Scientist: What is the target?

Colleague: It is SAMN05444716_10488, a Streptomyces UPF0145 protein, or possibly one domain of it. The site is a helix face mixing acidic and nonpolar residues, with neighbouring strands and N-terminal loops.

Scientist: Here is the target: MDIEDFGGGPSAEAEVLVVTTDDVPGRRVARVVGEVFGLTVRSRNLGSQIGSGIKSMFGGELRGLSKTLAETRAQAVERLIEQARARGANAVLAMRYEVSTADFGTEVCAYGTAVVLVDADS

And the starting nanobody, numbered sequentially: EVQLQASGGGLVQAGGSLRLSCAASGSISYILGNAWYRQSPGKERELVAKSHFSDKDYADSVKGRFTISNDAAKNTVDLQMNSLKPEDTAVYYCNALFLVQSDGALMRHDVWGQGTQVTVSS

Computed backbone of the complex, before any changes:
């Protein structure tokens, strides 16, 4: 017997398709499952100059900030996909990010409408 | 299509080190996680190490000796194996979970690499 892994395992299952559009060409919505969210919060990676403030660290670490934001977005999307899959959806439509940056850190929420898509008739 | 190509196996004396690597090719938005498995002759395939974002887990037999990692910039997943023992002799397989994007759609994609032989002589 094959070993199960990252939720996909050795057997093929339909993965959740995520789009930012209201539709997917060639498919139609058979059922609306509901709203789904994926939320990730990352603490700010501040360079340690006590008393120097925050702004100089952002200017000097744009590549590091970009990498942290990309990871935060990827994790938010994975959590969105997991919620949609657990609810029996095969797609999320109109996915959007909501991004907040505060002194404590960065919050990313990926949200959208979980649905069941089927092939459209020809 | 995403593919994983394994490398880094071979023959090493007990106490030595090897670094296994799997290079991903294809349209990858992000590496969500990775795992390494091994199979010795006459035994079942076993999980050696697993990583999902900051979460890492190791088989008891390899804790403290093996380190799993990935490099998103290079699209590689790696296993550093130190203090190797003859019991570590096996075919090693990499597995990775990707977030992939095609034509504006995101989805998860689970991929296995080819096995690579590791032989540890006494």
């Amino acid at each position: 017997m094959d070993i199960e892994d990252f939720g996909g395992g050795p057997s093929a299952e339909a993965e959740v398709l995520v789009v930012t559009t209201d539709d997917v060409p060639g498919r139609r919505v058979a059922r609306v499952v509901g709203e789904v969210f994926g939320l990730t919060v990352r603490s700010r990676n501040l360079g340690s100059q006590i008393g120097s403030g925050i702004k100089s660290m952002f200017g000097g670490e744009l590549r590091g900030l970009s990498k942290t934001l990309a990871e935060t977005r990827a994790q938010a999307v994975e959590r969105l996909i997991e919620q949609a899959r657990a609810r029996g959806a095969n797609a999320v439509l109109a996915m959007r990010y909501e991004v907040s940056t505060a002194d404590f850190g960065t919050e990313v929420c990926a949200y959208g409408t979980a649905v069941v898509l089927v092939d459209a008739d020809s | 299509e995403v593919q994983l190509q394994a490398s880094g196996g071979g023959l090493v004396q007990a106490g030595g080190s090897l670094r296994l690597s799997c290079a991903a090719s294809g349209s990858i938005s992000y590496i969500l996680g990775n795992a390494w498995y091994r199979q010795s002759p006459g035994k079942e395939r076993e999980l050696v190490a697993k990583s999902h974002f900051s979460d890492k887990d190791y088989a008891d037999s390899v804790k403290g000796r093996f380190t799993i990692s990935n490099d998103a910039a290079k699209n590689t997943v790696d296993l550093q194996m130190n203090s190797l023992k003859p019991e570590d002799t096996a075919v090693y397989y990499c597995n990775a979970l990707f977030l992939v994007q095609s034509d504006g759609a995101l989805m998860r994609h689970d991929v296995w690499g080819q096995g690579t032989q590791v032989t540890v002589s006494s």

Colleague: All structures and binding outcomes here are computed, and none is measured. Swaps are always in the binder, each variant built on and compared with the best design so far, the template.

Scientist: What do S29D and M107Y do?

Colleague: They make the nanobody more likely to bind, by the model. In CDR1, serine had no lasting contact, whereas D29 forms a salt bridge with target R73. In CDR3, methionine lay against target E15, and the broad Y107 ring also covers L17. Either could help, and both enter the template.

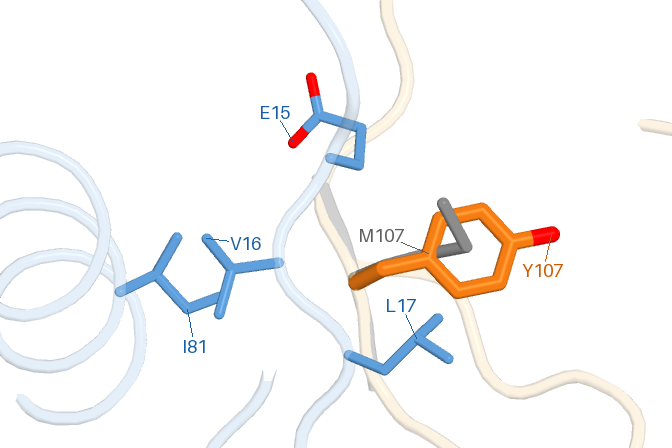
M107Y near target E15, V16, L17 and I81, with the old side chain gray, the new one orange and target residues blue. These views use one predicted model apiece and draw its polar contacts as dashes; a bond that most other predictions lack is treated as absent in the text.

Scientist: What about Y30F, L32F and F53W?

Colleague: Predicted binding becomes far less likely, so the template stays. The original CDR1 and CDR2 residues lined the target helix between A70 and E78. The variant cannot be placed reliably, so crowding by the larger rings is only a guess.

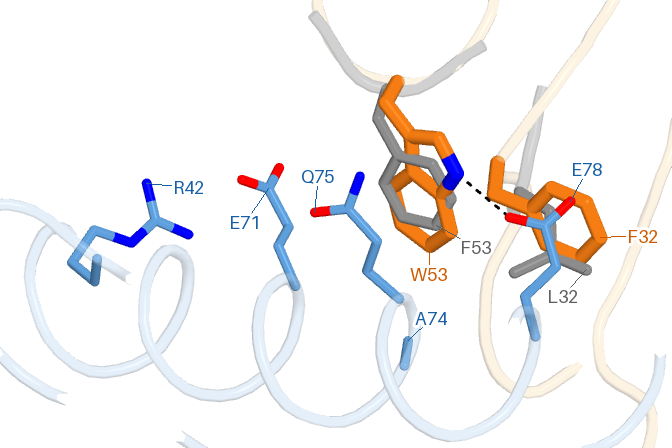
F53W and L32F near target E71, A74, Q75 and E78.

Scientist: And Y30R, L32F and R108L?

Colleague: This variant is also far less likely to bind, by the model, and is dropped. Its position is uncertain. It gives up Y30's ring against the helix and CDR3 R108's salt bridges to target E78 and E82. L32F recurs, which makes it suspect without isolating it.

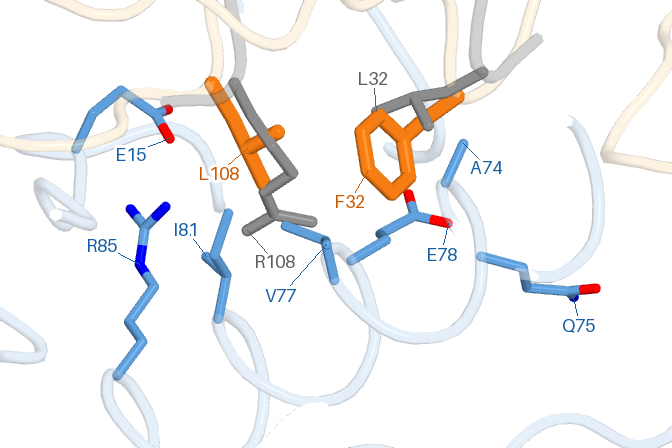
R108L and L32F laid onto the template's pose, near target A74, E78 and I81.

Scientist: How do K50V, H52F and Y107V fare?

Colleague: The model finds binding much less likely and gives no dependable arrangement, so none is kept. In CDR2, K50 grazed target F6, while H52 touched F6 and hydrogen-bonded to E78. Phenylalanine cannot make that bond, and valine has less reach than Y107. Either might matter.

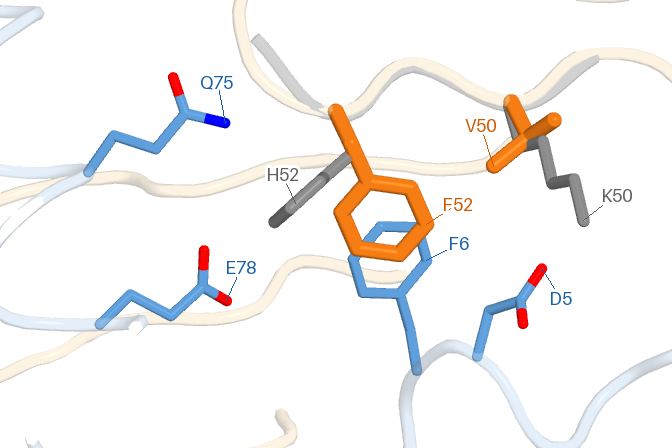
H52F and K50V laid onto the template's pose, near target F6 and E78.

Scientist: Suppose we take D29R with F53V?

Colleague: The predicted chance of binding falls sharply, and the template stands. R29 loses the bridge to target R73, plausibly because both are positive. F53 covered target E71, A74 and Q75, but the smaller valine reaches only Q75. Binder R108 also loses its bridge to E82.

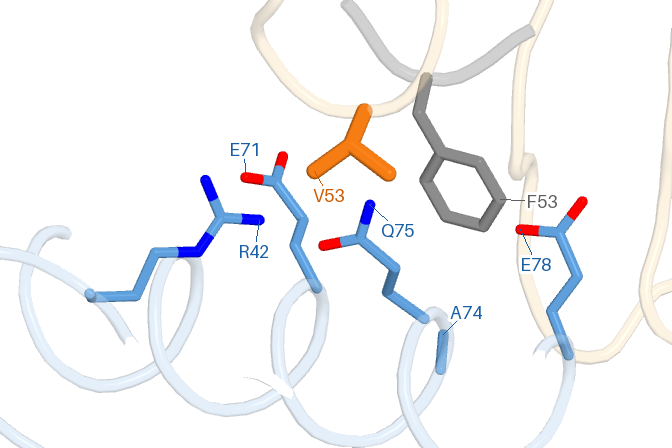
F53V near target E71, A74 and Q75.

Scientist: What comes of N34S, S54D and H109R?

Colleague: By the model, this one is more likely to bind, and it becomes the template. In CDR2, serine only brushed target E71. D54 bridges to target R42, a plausible source of the gain despite E71's like charge nearby. Position 34 still just skims F6, and R109, unlike histidine, skims E15. Binder R108's bridge to E78 is lost.

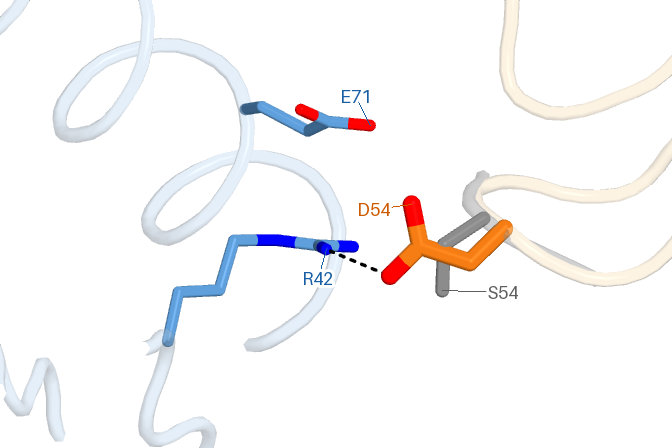
S54D near target R42 and E71.

Scientist: And D54E with L106F?

Colleague: Binding is less likely in the prediction, so both are discarded. E54 retains the bridge to target R42 and escapes E71. In CDR3, F106 keeps the backbone hydrogen bond to target V18 and adds contact with M95. Neither explains the decline, though binder Y107 loses E15 and D110 loses its hydrogen bond to G7.

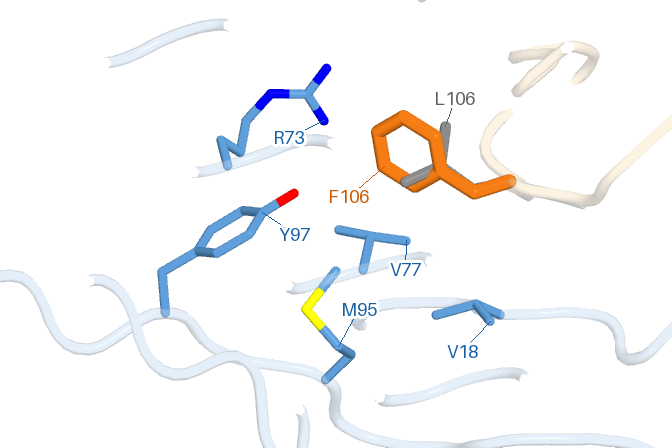
L106F near target V18, V77 and M95.

Scientist: What happens with L97K, Q101L and D110Y, all in CDR3?

Colleague: The modelled likelihood of binding is about the same, and the template holds. K97 touches target F6 as leucine did and adds a bridge to E78. Y110 trades the hydrogen bond to G7's backbone for contact along F6, G7 and G8. Position 101 stays unengaged.

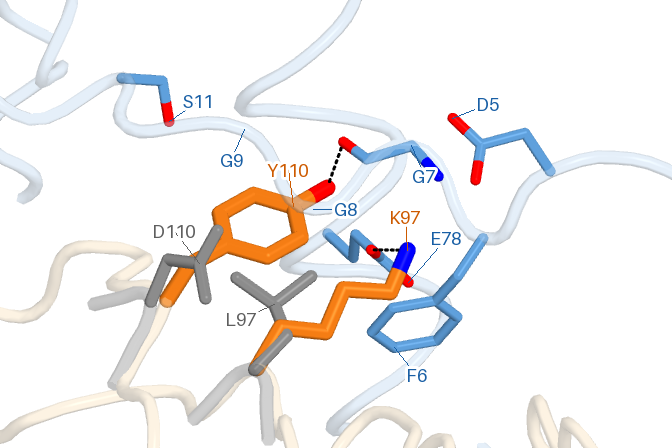
D110Y and L97K near target F6, G7, G8 and E78.

Scientist: How about Y30F with A35M?

Colleague: That pair is less likely to bind, by the model, and is set aside. F30 meets target A70, E71 and A74 just as tyrosine did. Alanine sat against target F6, and M35 reaches D5 too. The contacts show no clear cause, though methionine may be bulky there.

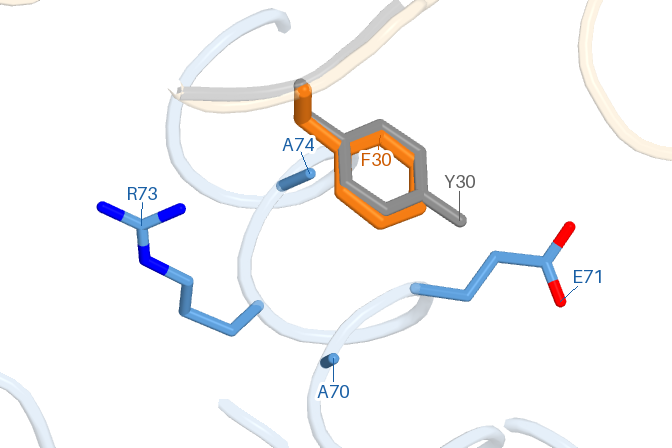
Y30F near target A70, E71 and A74.

Scientist: And V100I with D110Y?

Colleague: Predicted binding hardly moves, so neither is adopted. Position 100 makes no lasting contact either way. Y110 again lies along target F6 to G8, with a backbone hydrogen bond from F6 replacing aspartate's bond to G7. That may be an even trade.

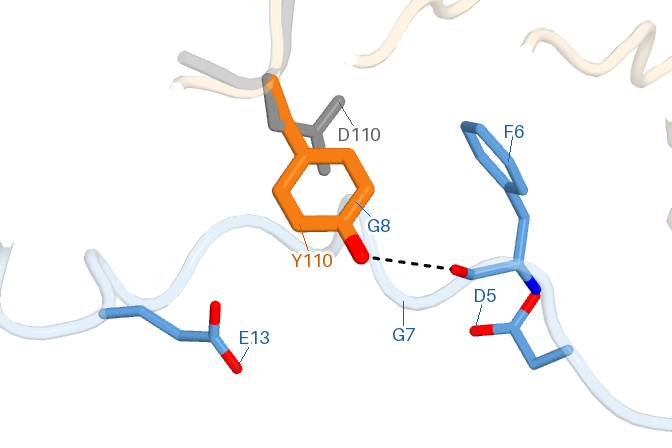
D110Y near target F6, G7 and G8.

Scientist: What do D29Y and L32Y give?

Colleague: They give a design far less likely to bind, by the model, and we keep the template. Uncharged Y29 merely grazes target R73 and Y97, without the bridge. Leucine touched target A74 and E78, but Y32 meets only E78, while binder H52 loses its hold on that glutamate. The ring may be displacing it.

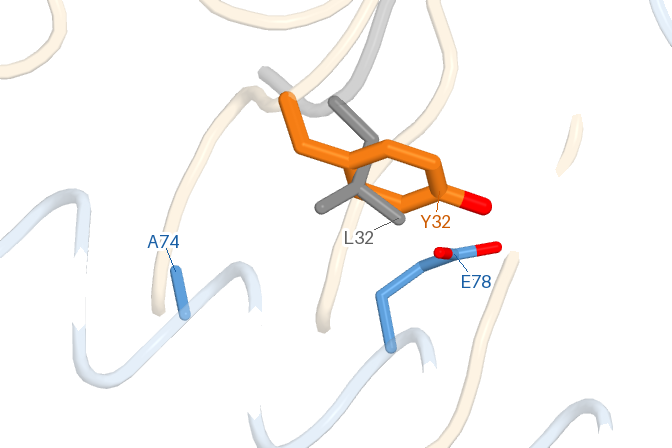
L32Y near target A74 and E78.

Scientist: What about D57Y, R108T and D110Y?

Colleague: The model rates binding about equally likely, leaving the template in place. R108 touched target I81 and bridged to E82, but sat near positive R85. T108 instead hydrogen-bonds to R85, perhaps offsetting those losses, and binder R109 gains a bridge to E15. Y110 again covers the F6 loop, while position 57 in CDR2 stays unengaged.

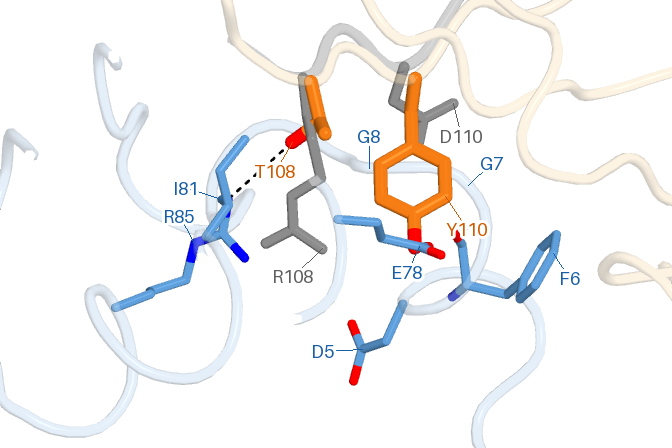
D110Y and R108T near target F6, G7, I81 and R85.

Scientist: And L97K with R108T?

Colleague: Again the predicted chance of binding is essentially level, so nothing carries forward. K97 leaves target F6 and bridges to E78 and E82, while T108 only brushes I81 and R85. Lysine may take over arginine's role beside the acidic helix.

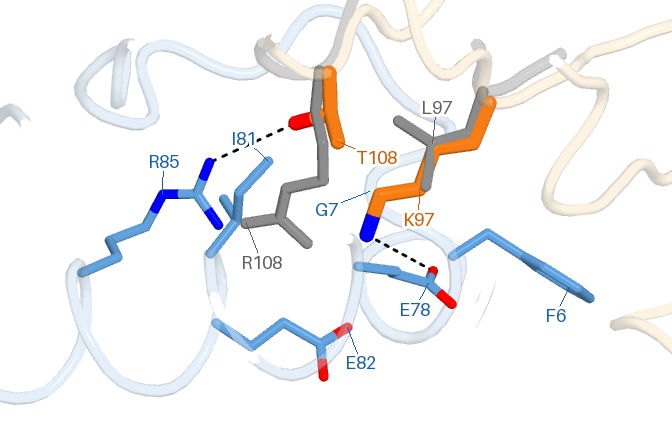
R108T and L97K near target E78, I81, E82 and R85.

Scientist: How do F53M and A105M turn out?

Colleague: They leave it less likely to bind, by the model, and are not retained. F53 rested against target E71 and Q75, whereas M53 shifts to Q75, E78 and R79. In CDR3, M105 adds target V19 to alanine's L17 contact. Losing the flat ring, or binder R108's bridge to E82, may outweigh that.

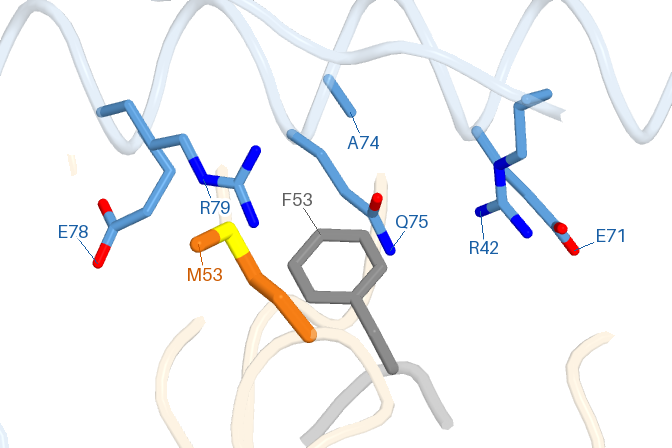
F53M near target E71, Q75, E78 and R79.

Scientist: What if L97K and R108T come with R109K?

Colleague: There is no appreciable change in the modelled likelihood of binding, or any in the template. K97 again bridges to target E78 and E82, and T108 skims I81 and R85. K109 loses arginine's faint touch on E15, and binder A35 loses F6, apparently at little cost.

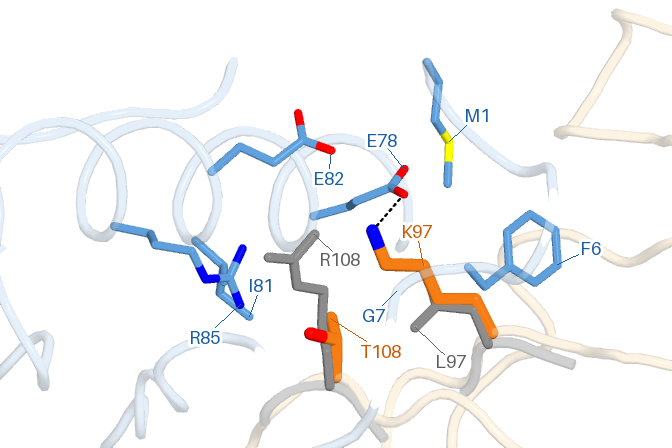
R108T and L97K near target E78, I81, E82 and R85.

Scientist: And S34D with A35N?

Colleague: Binding becomes far less likely, by the model, with no trustworthy placement, so both are rejected. The original CDR1 residues sat beside target F6. Charged and polar replacements may suit that ring poorly, and D34 may be repelled by the target's nearby acids.

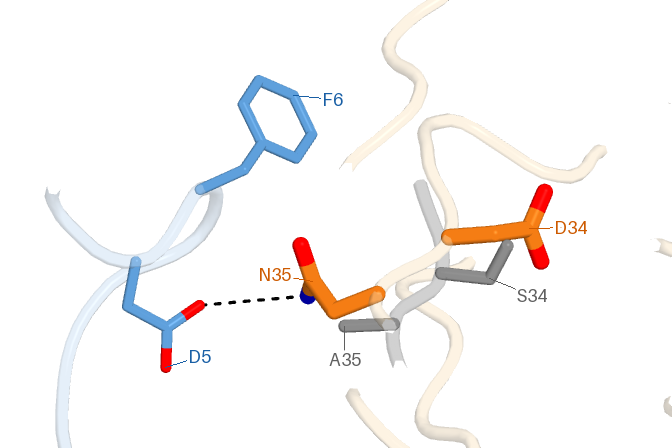
A35N and S34D near target D5 and F6.

Scientist: Which design is best overall?

Colleague: The one carrying S29D, N34S, S54D, M107Y and H109R. It has a confidently predicted interface and is more likely to bind than the start, by the model.

Its sequence is: EVQLQASGGGLVQAGGSLRLSCAASGSIDYILGSAWYRQSPGKERELVAKSHFDDKDYADSVKGRFTISNDAAKNTVDLQMNSLKPEDTAVYYCNALFLVQSDGALYRRDVWGQGTQVTVSS

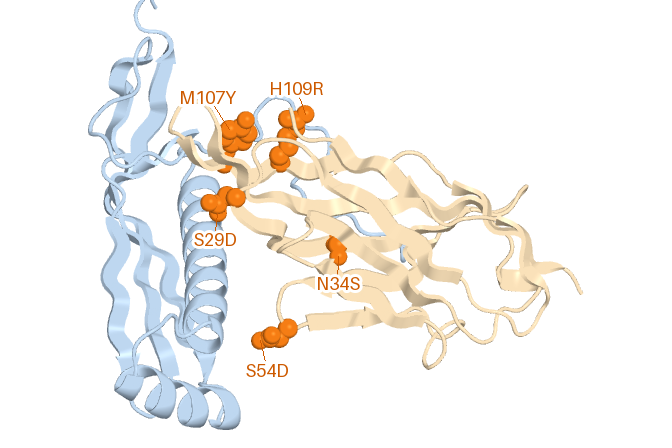
The final complex, with the target pale blue, the binder pale orange and side chains changed from the start as orange spheres.

Scientist: So what does this target want from a binder?

Colleague: Since swaps came in groups, individual roles are inferred. The predictions favor aspartates at binder 29 and 54, facing target R73 and R42. Along the helix, they favor rings at 30 and 53, leucine at 32, and H52 hydrogen-bonding to E78. Target F6 is cradled by binder A35, K50, H52 and L97. In CDR3, L106 pairs with V18's backbone, and aromatic Y107 covers E15 and L17. A positive side chain near the acidic helix seems able to come from 108 or 97, and 110 accepts aspartate or tyrosine.

The predictions argue against variants that remove the acid at 29, put a ring at 32, replace F53, or bring an acid and an amide to 34 and 35. Added contacts alone do not reliably make predicted binding more likely.